# Shaping a minibinder against YgiN

A proline sits at the end of a loop on the bacterial quinol monooxygenase YgiN, with a strand on one side and a helical surface nearby. This is the site addressed by a helical minibinder of 94 residues. No affinity measurements back what follows: the structures and outcomes are all computed predictions.

Target sequence: MVKFGLLVLLEAKPGKEAEAAAFLKSALPLVEAEPETTAWFGIQIGPSTFGIFDVFPDEAGRQAHLTGKVAAALMEKAADLFQGSPNIQQANVLASKLPK

Starting binder: SLSALEREVERELDRLPSSVKRALFRFIFLVKQMRQLVRSDDSSDKKVKRKALKKYARLIAEQFKKLMKDSPNVELRRLLAAVFEAVEALFHQQ

Structure prediction before any mutation:
């Protein structure tokens, strides 16, 4: 059961859209290595607008993720790929349906 | 206020060398996440929350030290020191 989430919105710099998409795809192996992350989605919602939504069963897992390798890699790339600082919101998951 | 100081730092981002900008992004990210955790509701385990806040404080201090060493100008260093002082105050209130 997942109760904790992160909602991330990312706006790519002009000309960096393909690199931003590739970056999100390249993050998957790092996420696969995180047992605390129950589900993770890298998404694109517009030509230059990207996002991440991920969920965790407990607060300890969410905080381990935020201080872990995926978050560090995002921050390392963010200066080059995205406008401003990433908008990362710690969310309560009010309802969820996941595969059995 | 800490949020006002964060906004001032963010305005400096677009004018900085890439290496300093990357360290600054990590610093601001950690500060924002610590602040959100402090403000979180009662559903959090207090022991887990305290442990995470200690880790944020440590990671923020590490980035602060790096930024103070690498920052190109006095005004940015002064602003970062103000943010860090506010972070330390916030942590001690917990």
């Amino acid at each position: 059961m997942v109760k904790f989430g992160l909602l991330v919105l990312l706006e790519a710099k002009p000309g960096k859209e393909a690199e931003a998409a590739a970056f999100l795809k390249s993050a998957l192996p790092l996420v696969e290595a995180e047992p605390e992350t129950t589900a993770w989605f890298g998404i694109q919602i517009g030509p230059s607008t990207f996002g991440i939504f991920d969920v965790f069963p407990d607060e300890a897992g969410r905080q381990a993720h935020l201080t872990g390798k995926v978050a560090a890699a995002l921050m390392e790339k963010a200066a080059d790929l995205f406008q401003g600082s990433p908008n990362i919101q710690q969310a309560n998951v009010l309802a969820s349906k996941l595969p059995k | 206020s800490l949020s006002a100081l964060e906004r001032e730092v963010e305005r400096e981002l677009d004018r900085l060398p890439s290496s300093v900008k990357r360290a600054l992004f990590r610093f601001i990210f950690l500060v924002k996440q610590m602040r959100q955790l402090v403000r979180s509701d009662d559903s959090s385990d207090k022991k887990v929350k305290r442990k995470a806040l200690k880790k944020y404080a440590r990671l923020i201090a590490e980035q602060f030290k790096k930024l103070m060493k690498d920052s190109p100008n006095v005004e940015l260093r002064r602003l970062l020191a103000a943010v860090f002082e506010a972070v330390e105050a916030l942590f001690h209130q917990q």

The proline is the target's P86. In the starting model, the binder's second helix runs past it, from the target's E76 and D80 to the strand at I88 and Q90. The third helix lies against the target's E59, A60, Q63 and T67. Each variant is made from the best design so far and compared with it, and every change is to a binder residue.

## The second helix and the binder's periphery

K21M+Q36E is predicted to weaken binding. In the starting design, K21 lies near a like charge, the target's K13, while Q36 hydrogen bonds to the backbone of the target's I88 and Q90. The variant cannot be placed reliably on the target. Glutamate lacks glutamine's side-chain hydrogen bond donor, which may outweigh any relief of repulsion, but the effects of the two changes cannot be separated.

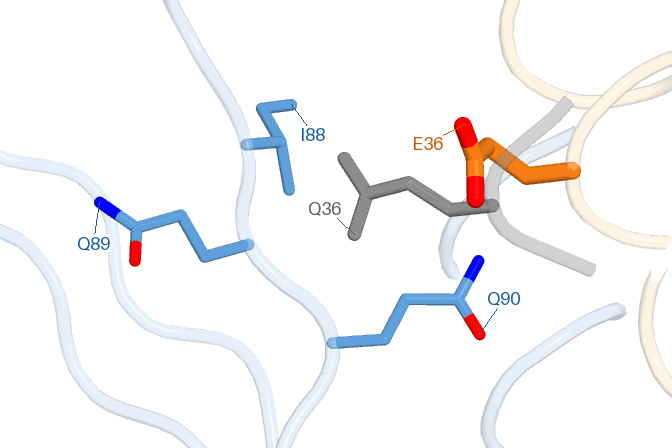
Q36E beside the target's I88, Q89 and Q90, with the old side chain in gray, the new one in orange and target residues in blue. Only one of the repeated predictions is pictured each time, with dashes for its possible hydrogen bonds; some don't hold up in repeat predictions, and the text doesn't count them.

S44G leaves predicted affinity about the same. Neither serine nor glycine at this loop position keeps a lasting contact with the target, so the starting design is retained.

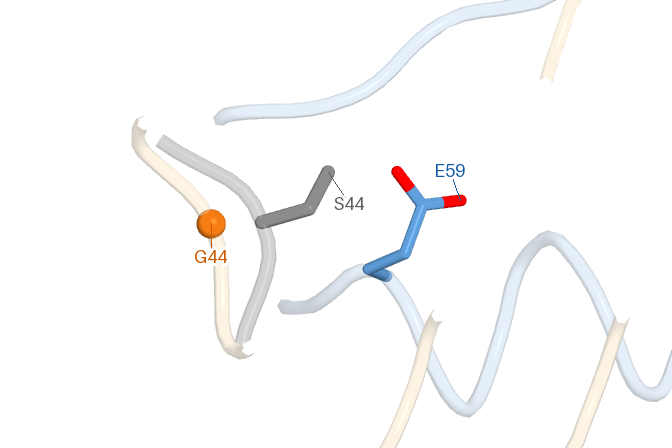
S44G, shown with the target's E59.

With L37R, predicted affinity is much lower. L37 rests against the target's Q63, whereas the arginine variant yields no dependable binding arrangement. A long, charged side chain may be hard to accommodate here, even with a polar neighbor.

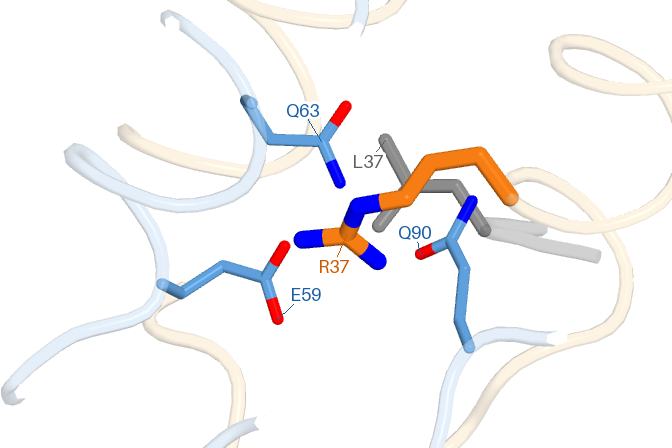
L37R, shown with the target's E59, Q63 and Q90.

A86K is about level by the score and is not adopted. This position in the binder's fourth helix stays out of regular contact with the target before and after the change.

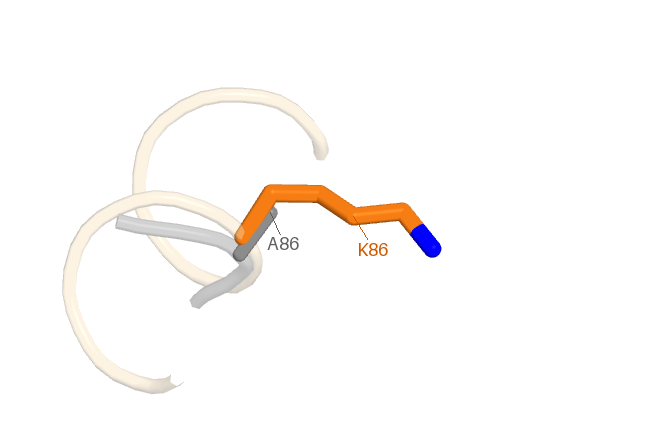
A86K, with no target residue near enough to be drawn.

F29V is expected to be a far weaker binder. The F29 ring lies against the target's L66, M75 and I88, a hydrophobic group that draws on both helix and strand. With valine, the model no longer settles on a trustworthy complex. The likely reason is that so short a side chain cannot span these residues.

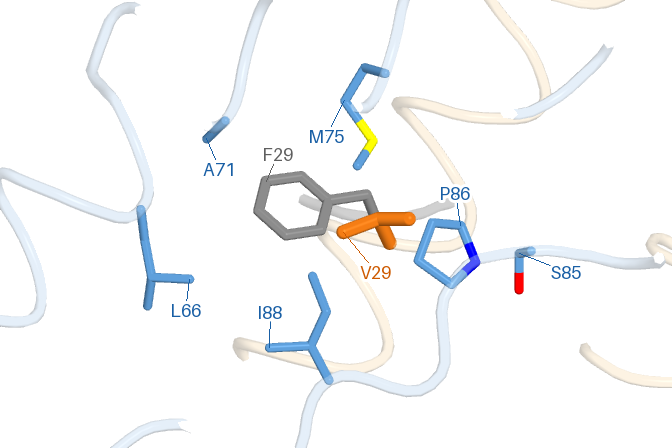
F29V among the target's L66, A71, M75, S85, P86 and I88.

## Around the target's proline loop

F25Y+L37T is predicted to strengthen binding, and it becomes the best design so far. F25 lay against the target's A79, G84, S85 and P86. Tyrosine keeps A79, S85 and P86 but trades G84 for M75 and A78, engaging more of the helical surface. At position 37, threonine replaces leucine's simple contact with hydrogen bonds to the target's Q63 and Q90, a natural role for a small hydroxyl side chain between amides.

Elsewhere, the binder's L13 now meets the target's S85, and its I28 and F29 reach P86. Both changes make chemical sense, but neither is tested alone, so the credit belongs to the pair.

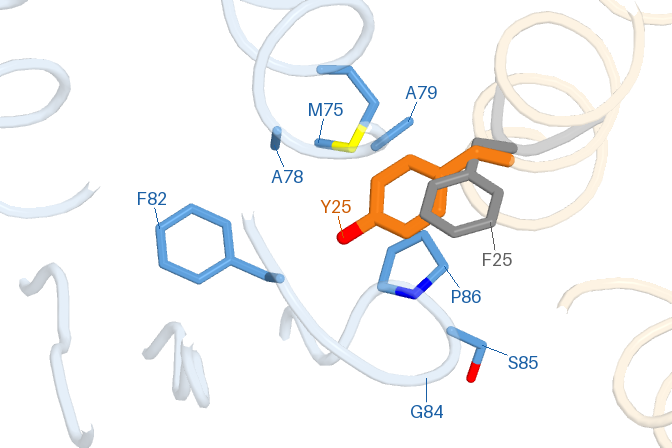
F25Y, shown with the target's M75, A78, A79, F82, G84, S85 and P86.

E10V is inferior by the score. From the binder's first helix, E10 reaches the target's S85, and valine does not. The binder's Y25 shifts toward G84 and loses M75, while L13 loses S85 and R26 loses A72. Despite some new contacts, the result suggests that the longer, polar glutamate helps seat the binder against the loop.

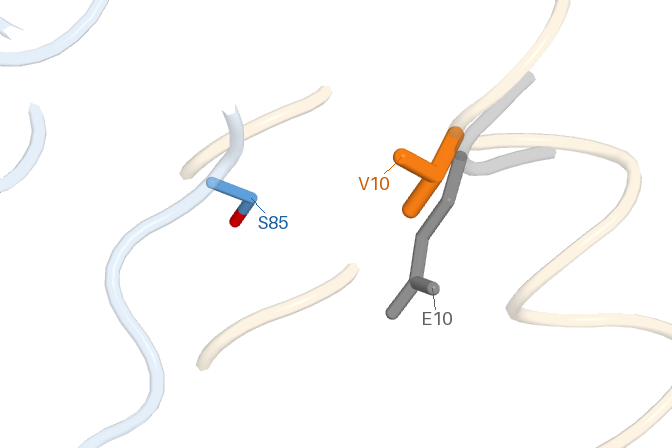
E10V beside the target's S85.

Predicted affinity is higher with K21R, which is carried forward. Arginine remains near the positive charge of the target's K13, but it also forms a salt bridge with the target's D80. Its broad guanidinium group is well suited to pairing with a carboxylate. That may explain the gain over lysine, though it does not show that the position needs a charge.

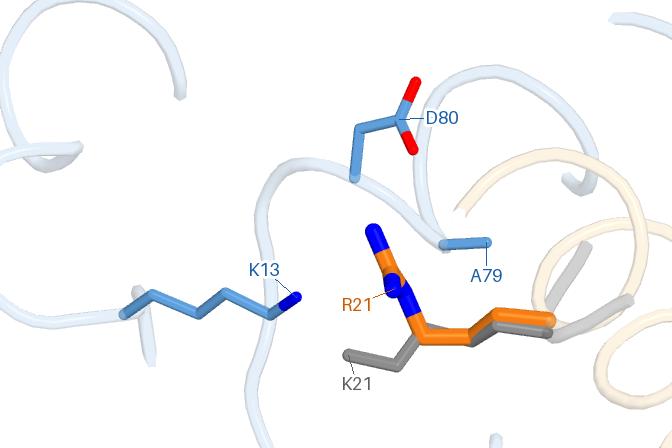
K21R, shown with the target's K13, A79 and D80.

F29I is predicted to impair binding. Isoleucine keeps the target's M75 and P86 but fails to reach L66 and I88, and the binder's I28 loses P86. New hydrogen bonds to the target's S85, from E10 and K32, do not make up the difference. As with valine, being hydrophobic seems insufficient without the reach of the ring.

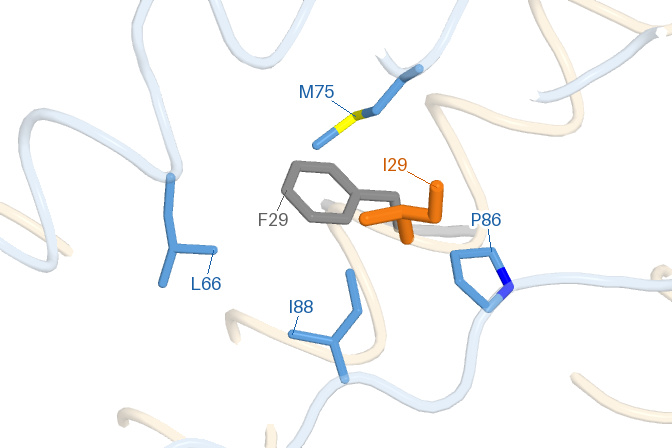
F29I among the target's L66, M75, P86 and I88.

## The strand and the surface near Q63 and T67

D42A makes no appreciable difference to predicted binding and is not kept. Neither residue at this binder loop position holds a persistent contact with the target, and removing the negative charge brings no evident benefit.

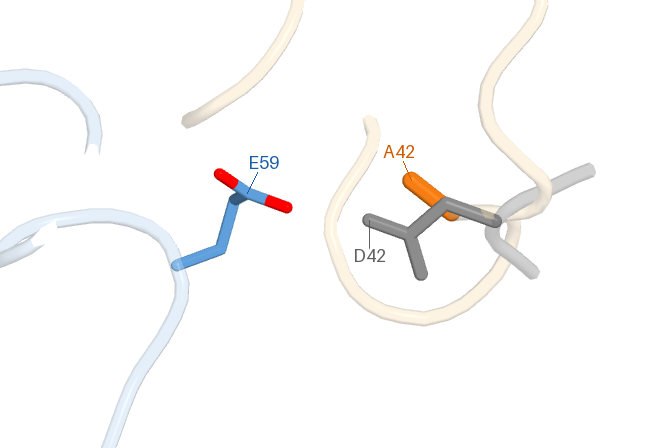
D42A, shown with the target's E59.

Q33A+T37G is expected to be a weaker binder. Q33 lies against the target's L66 and I88 and hydrogen bonds to the I88 backbone and to Q90. Alanine retains only the L66 contact and the bond made through its own backbone to Q90. Glycine gives up the T37 hydrogen bonds to Q63 and Q90, leaving only a glancing contact with Q90.

The binder's Q36 also loses its bond to the Q90 backbone, although K32 gains bonds to the target's loop. Thinning the polar network along the strand is the probable cost, but each change's share is unknown.

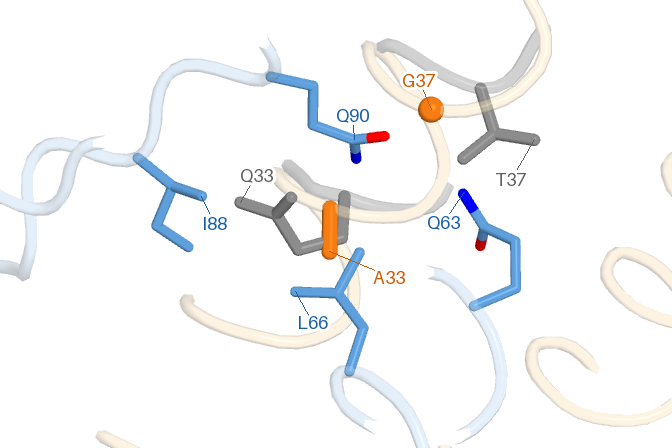
Q33A+T37G, shown with the target's Q63, L66, I88 and Q90.

K55Y lowers predicted affinity. In the binder's third helix, K55 both touches the target's T67 and hydrogen bonds to it, while tyrosine keeps only the touch. Farther away, the binder's E6 and K32 pick up the target's S85 as E10 and L13 lose their packing against it. The flexible lysine may suit T67 better than a rigid ring, although the distant shifts could also contribute.

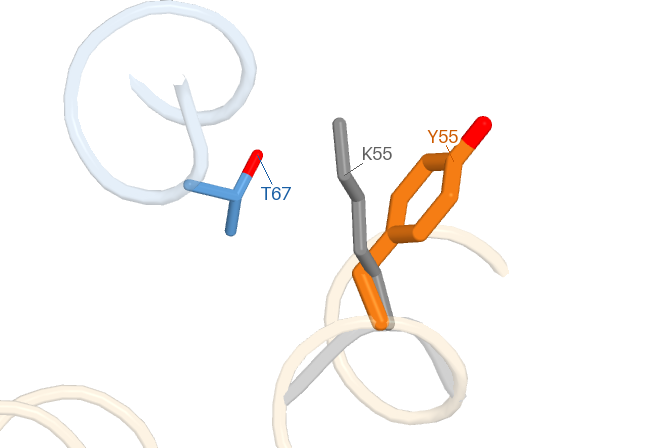
K55Y beside the target's T67.

## The helical surface from A72 to D80

Y25W+F29V is predicted to weaken binding sharply. Tryptophan keeps all of tyrosine's partners and adds a hydrogen bond to the backbone of the target's G84. Valine, however, loses L66 and I88, and the binder's I28 slips off P86. F29V was already very costly alone in the starting design, so it is the likelier cause. Tryptophan does not rescue it, and its own merit remains unknown.

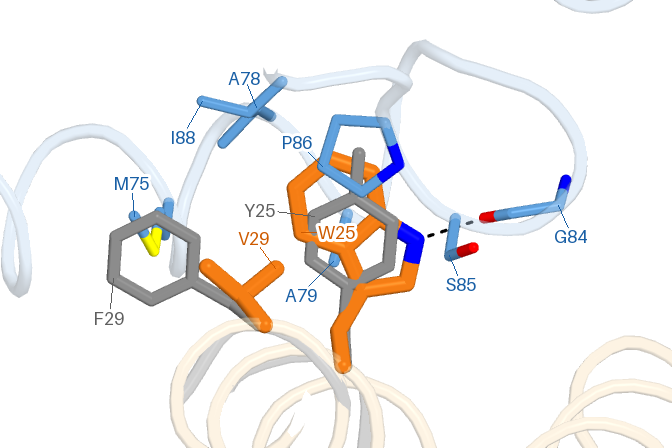
Y25W+F29V, shown with the target's M75, A78, A79, G84, S85, P86 and I88.

R21N+L59V is roughly equal by the score, so the best design so far stands. Asparagine only grazes the target's A79, giving up the D80 salt bridge but also removing the like charge near K13. Valine loses L59's contact with the target's T67, and the binder's Y25 loses S85. Lost attraction and relieved repulsion may offset each other at position 21, though the paired changes leave this uncertain. Neither the salt bridge nor the L59 contact appears indispensable.

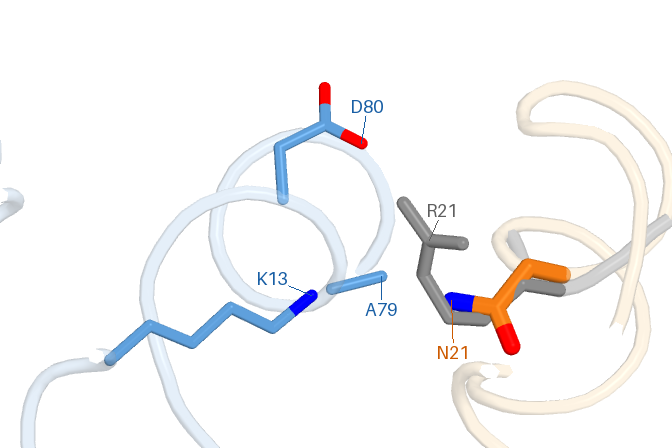
R21N, shown with the target's K13, A79 and D80.

Y25H+R26A is far inferior by the score. The smaller, more polar histidine keeps the target's A79 and S85 but loses M75, A78 and P86, and alanine gives up R26's contact with A72. The losses spread, as the binder's I28 and F29 leave P86 and Q33 no longer lies against I88. Shrinking both side chains probably leaves this largely nonpolar surface poorly covered, though neither change can be blamed individually.

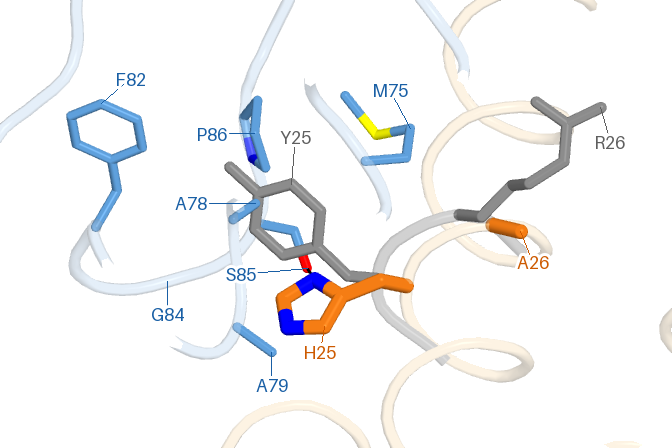
Y25H+R26A, shown with the target's M75, A78, A79, F82, G84, S85 and P86.

R26Y is predicted to improve binding and is adopted. Arginine touches the target's A72, while tyrosine covers both A72 and M75. An aromatic face plausibly suits these nonpolar residues better than a charged side chain does, and it joins the binder's Y25 and F29 around M75.

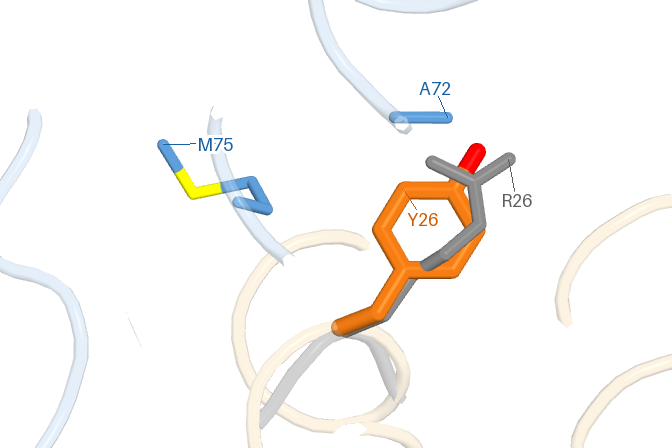
R26Y beside the target's A72 and M75.

## The whole interface

The best design overall carries K21R+F25Y+R26Y+L37T. Its predicted affinity is much higher than that of the starting design, and its interface is modelled with confidence.

Final binder: SLSALEREVERELDRLPSSVRRALYYFIFLVKQMRQTVRSDDSSDKKVKRKALKKYARLIAEQFKKLMKDSPNVELRRLLAAVFEAVEALFHQQ

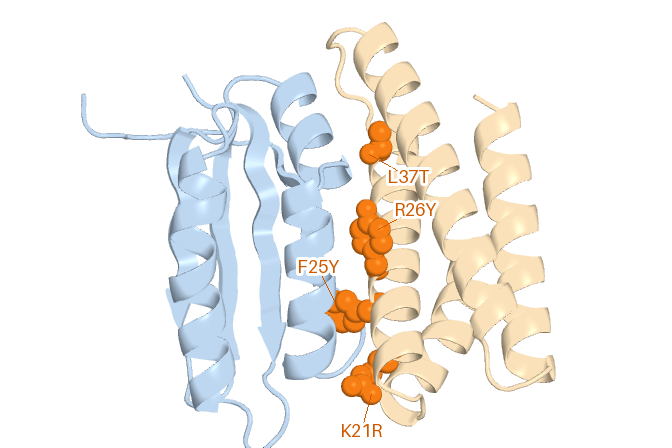
The final complex, with the target in pale blue, the binder in pale orange and the side chains that differ from the start as orange spheres.

The predictions favor an aromatic cluster on the binder's second helix, gathered around the target's M75 and P86. Phenylalanine at binder position 29 has the clearest support, since it reaches L66 and I88 where smaller branched residues fall short. Tyrosine at 25 bridges the target's helix and loop, and tyrosine at 26 extends the cover to A72.

Along the target's strand, the predictions favor neutral hydrogen bonding side chains: glutamine at binder positions 33 and 36, and threonine at 37 between the target's Q63 and Q90. The evidence for these comes mostly from paired changes. At the margins, the models prefer the binder's E10 near the target's S85 and its K55 near T67. Arginine at 21 is favored over lysine near the target's D80, although a charge there may be optional.

The changes to avoid are shrinking F29, shrinking positions 25 and 26 or 33 and 37 together, and placing arginine at 37. Valine at 10, tyrosine at 55 and the K21M+Q36E pair are also disfavored. The changes tried at binder positions 42, 44 and 86, which make little or no contact with the target, offer no predicted gain.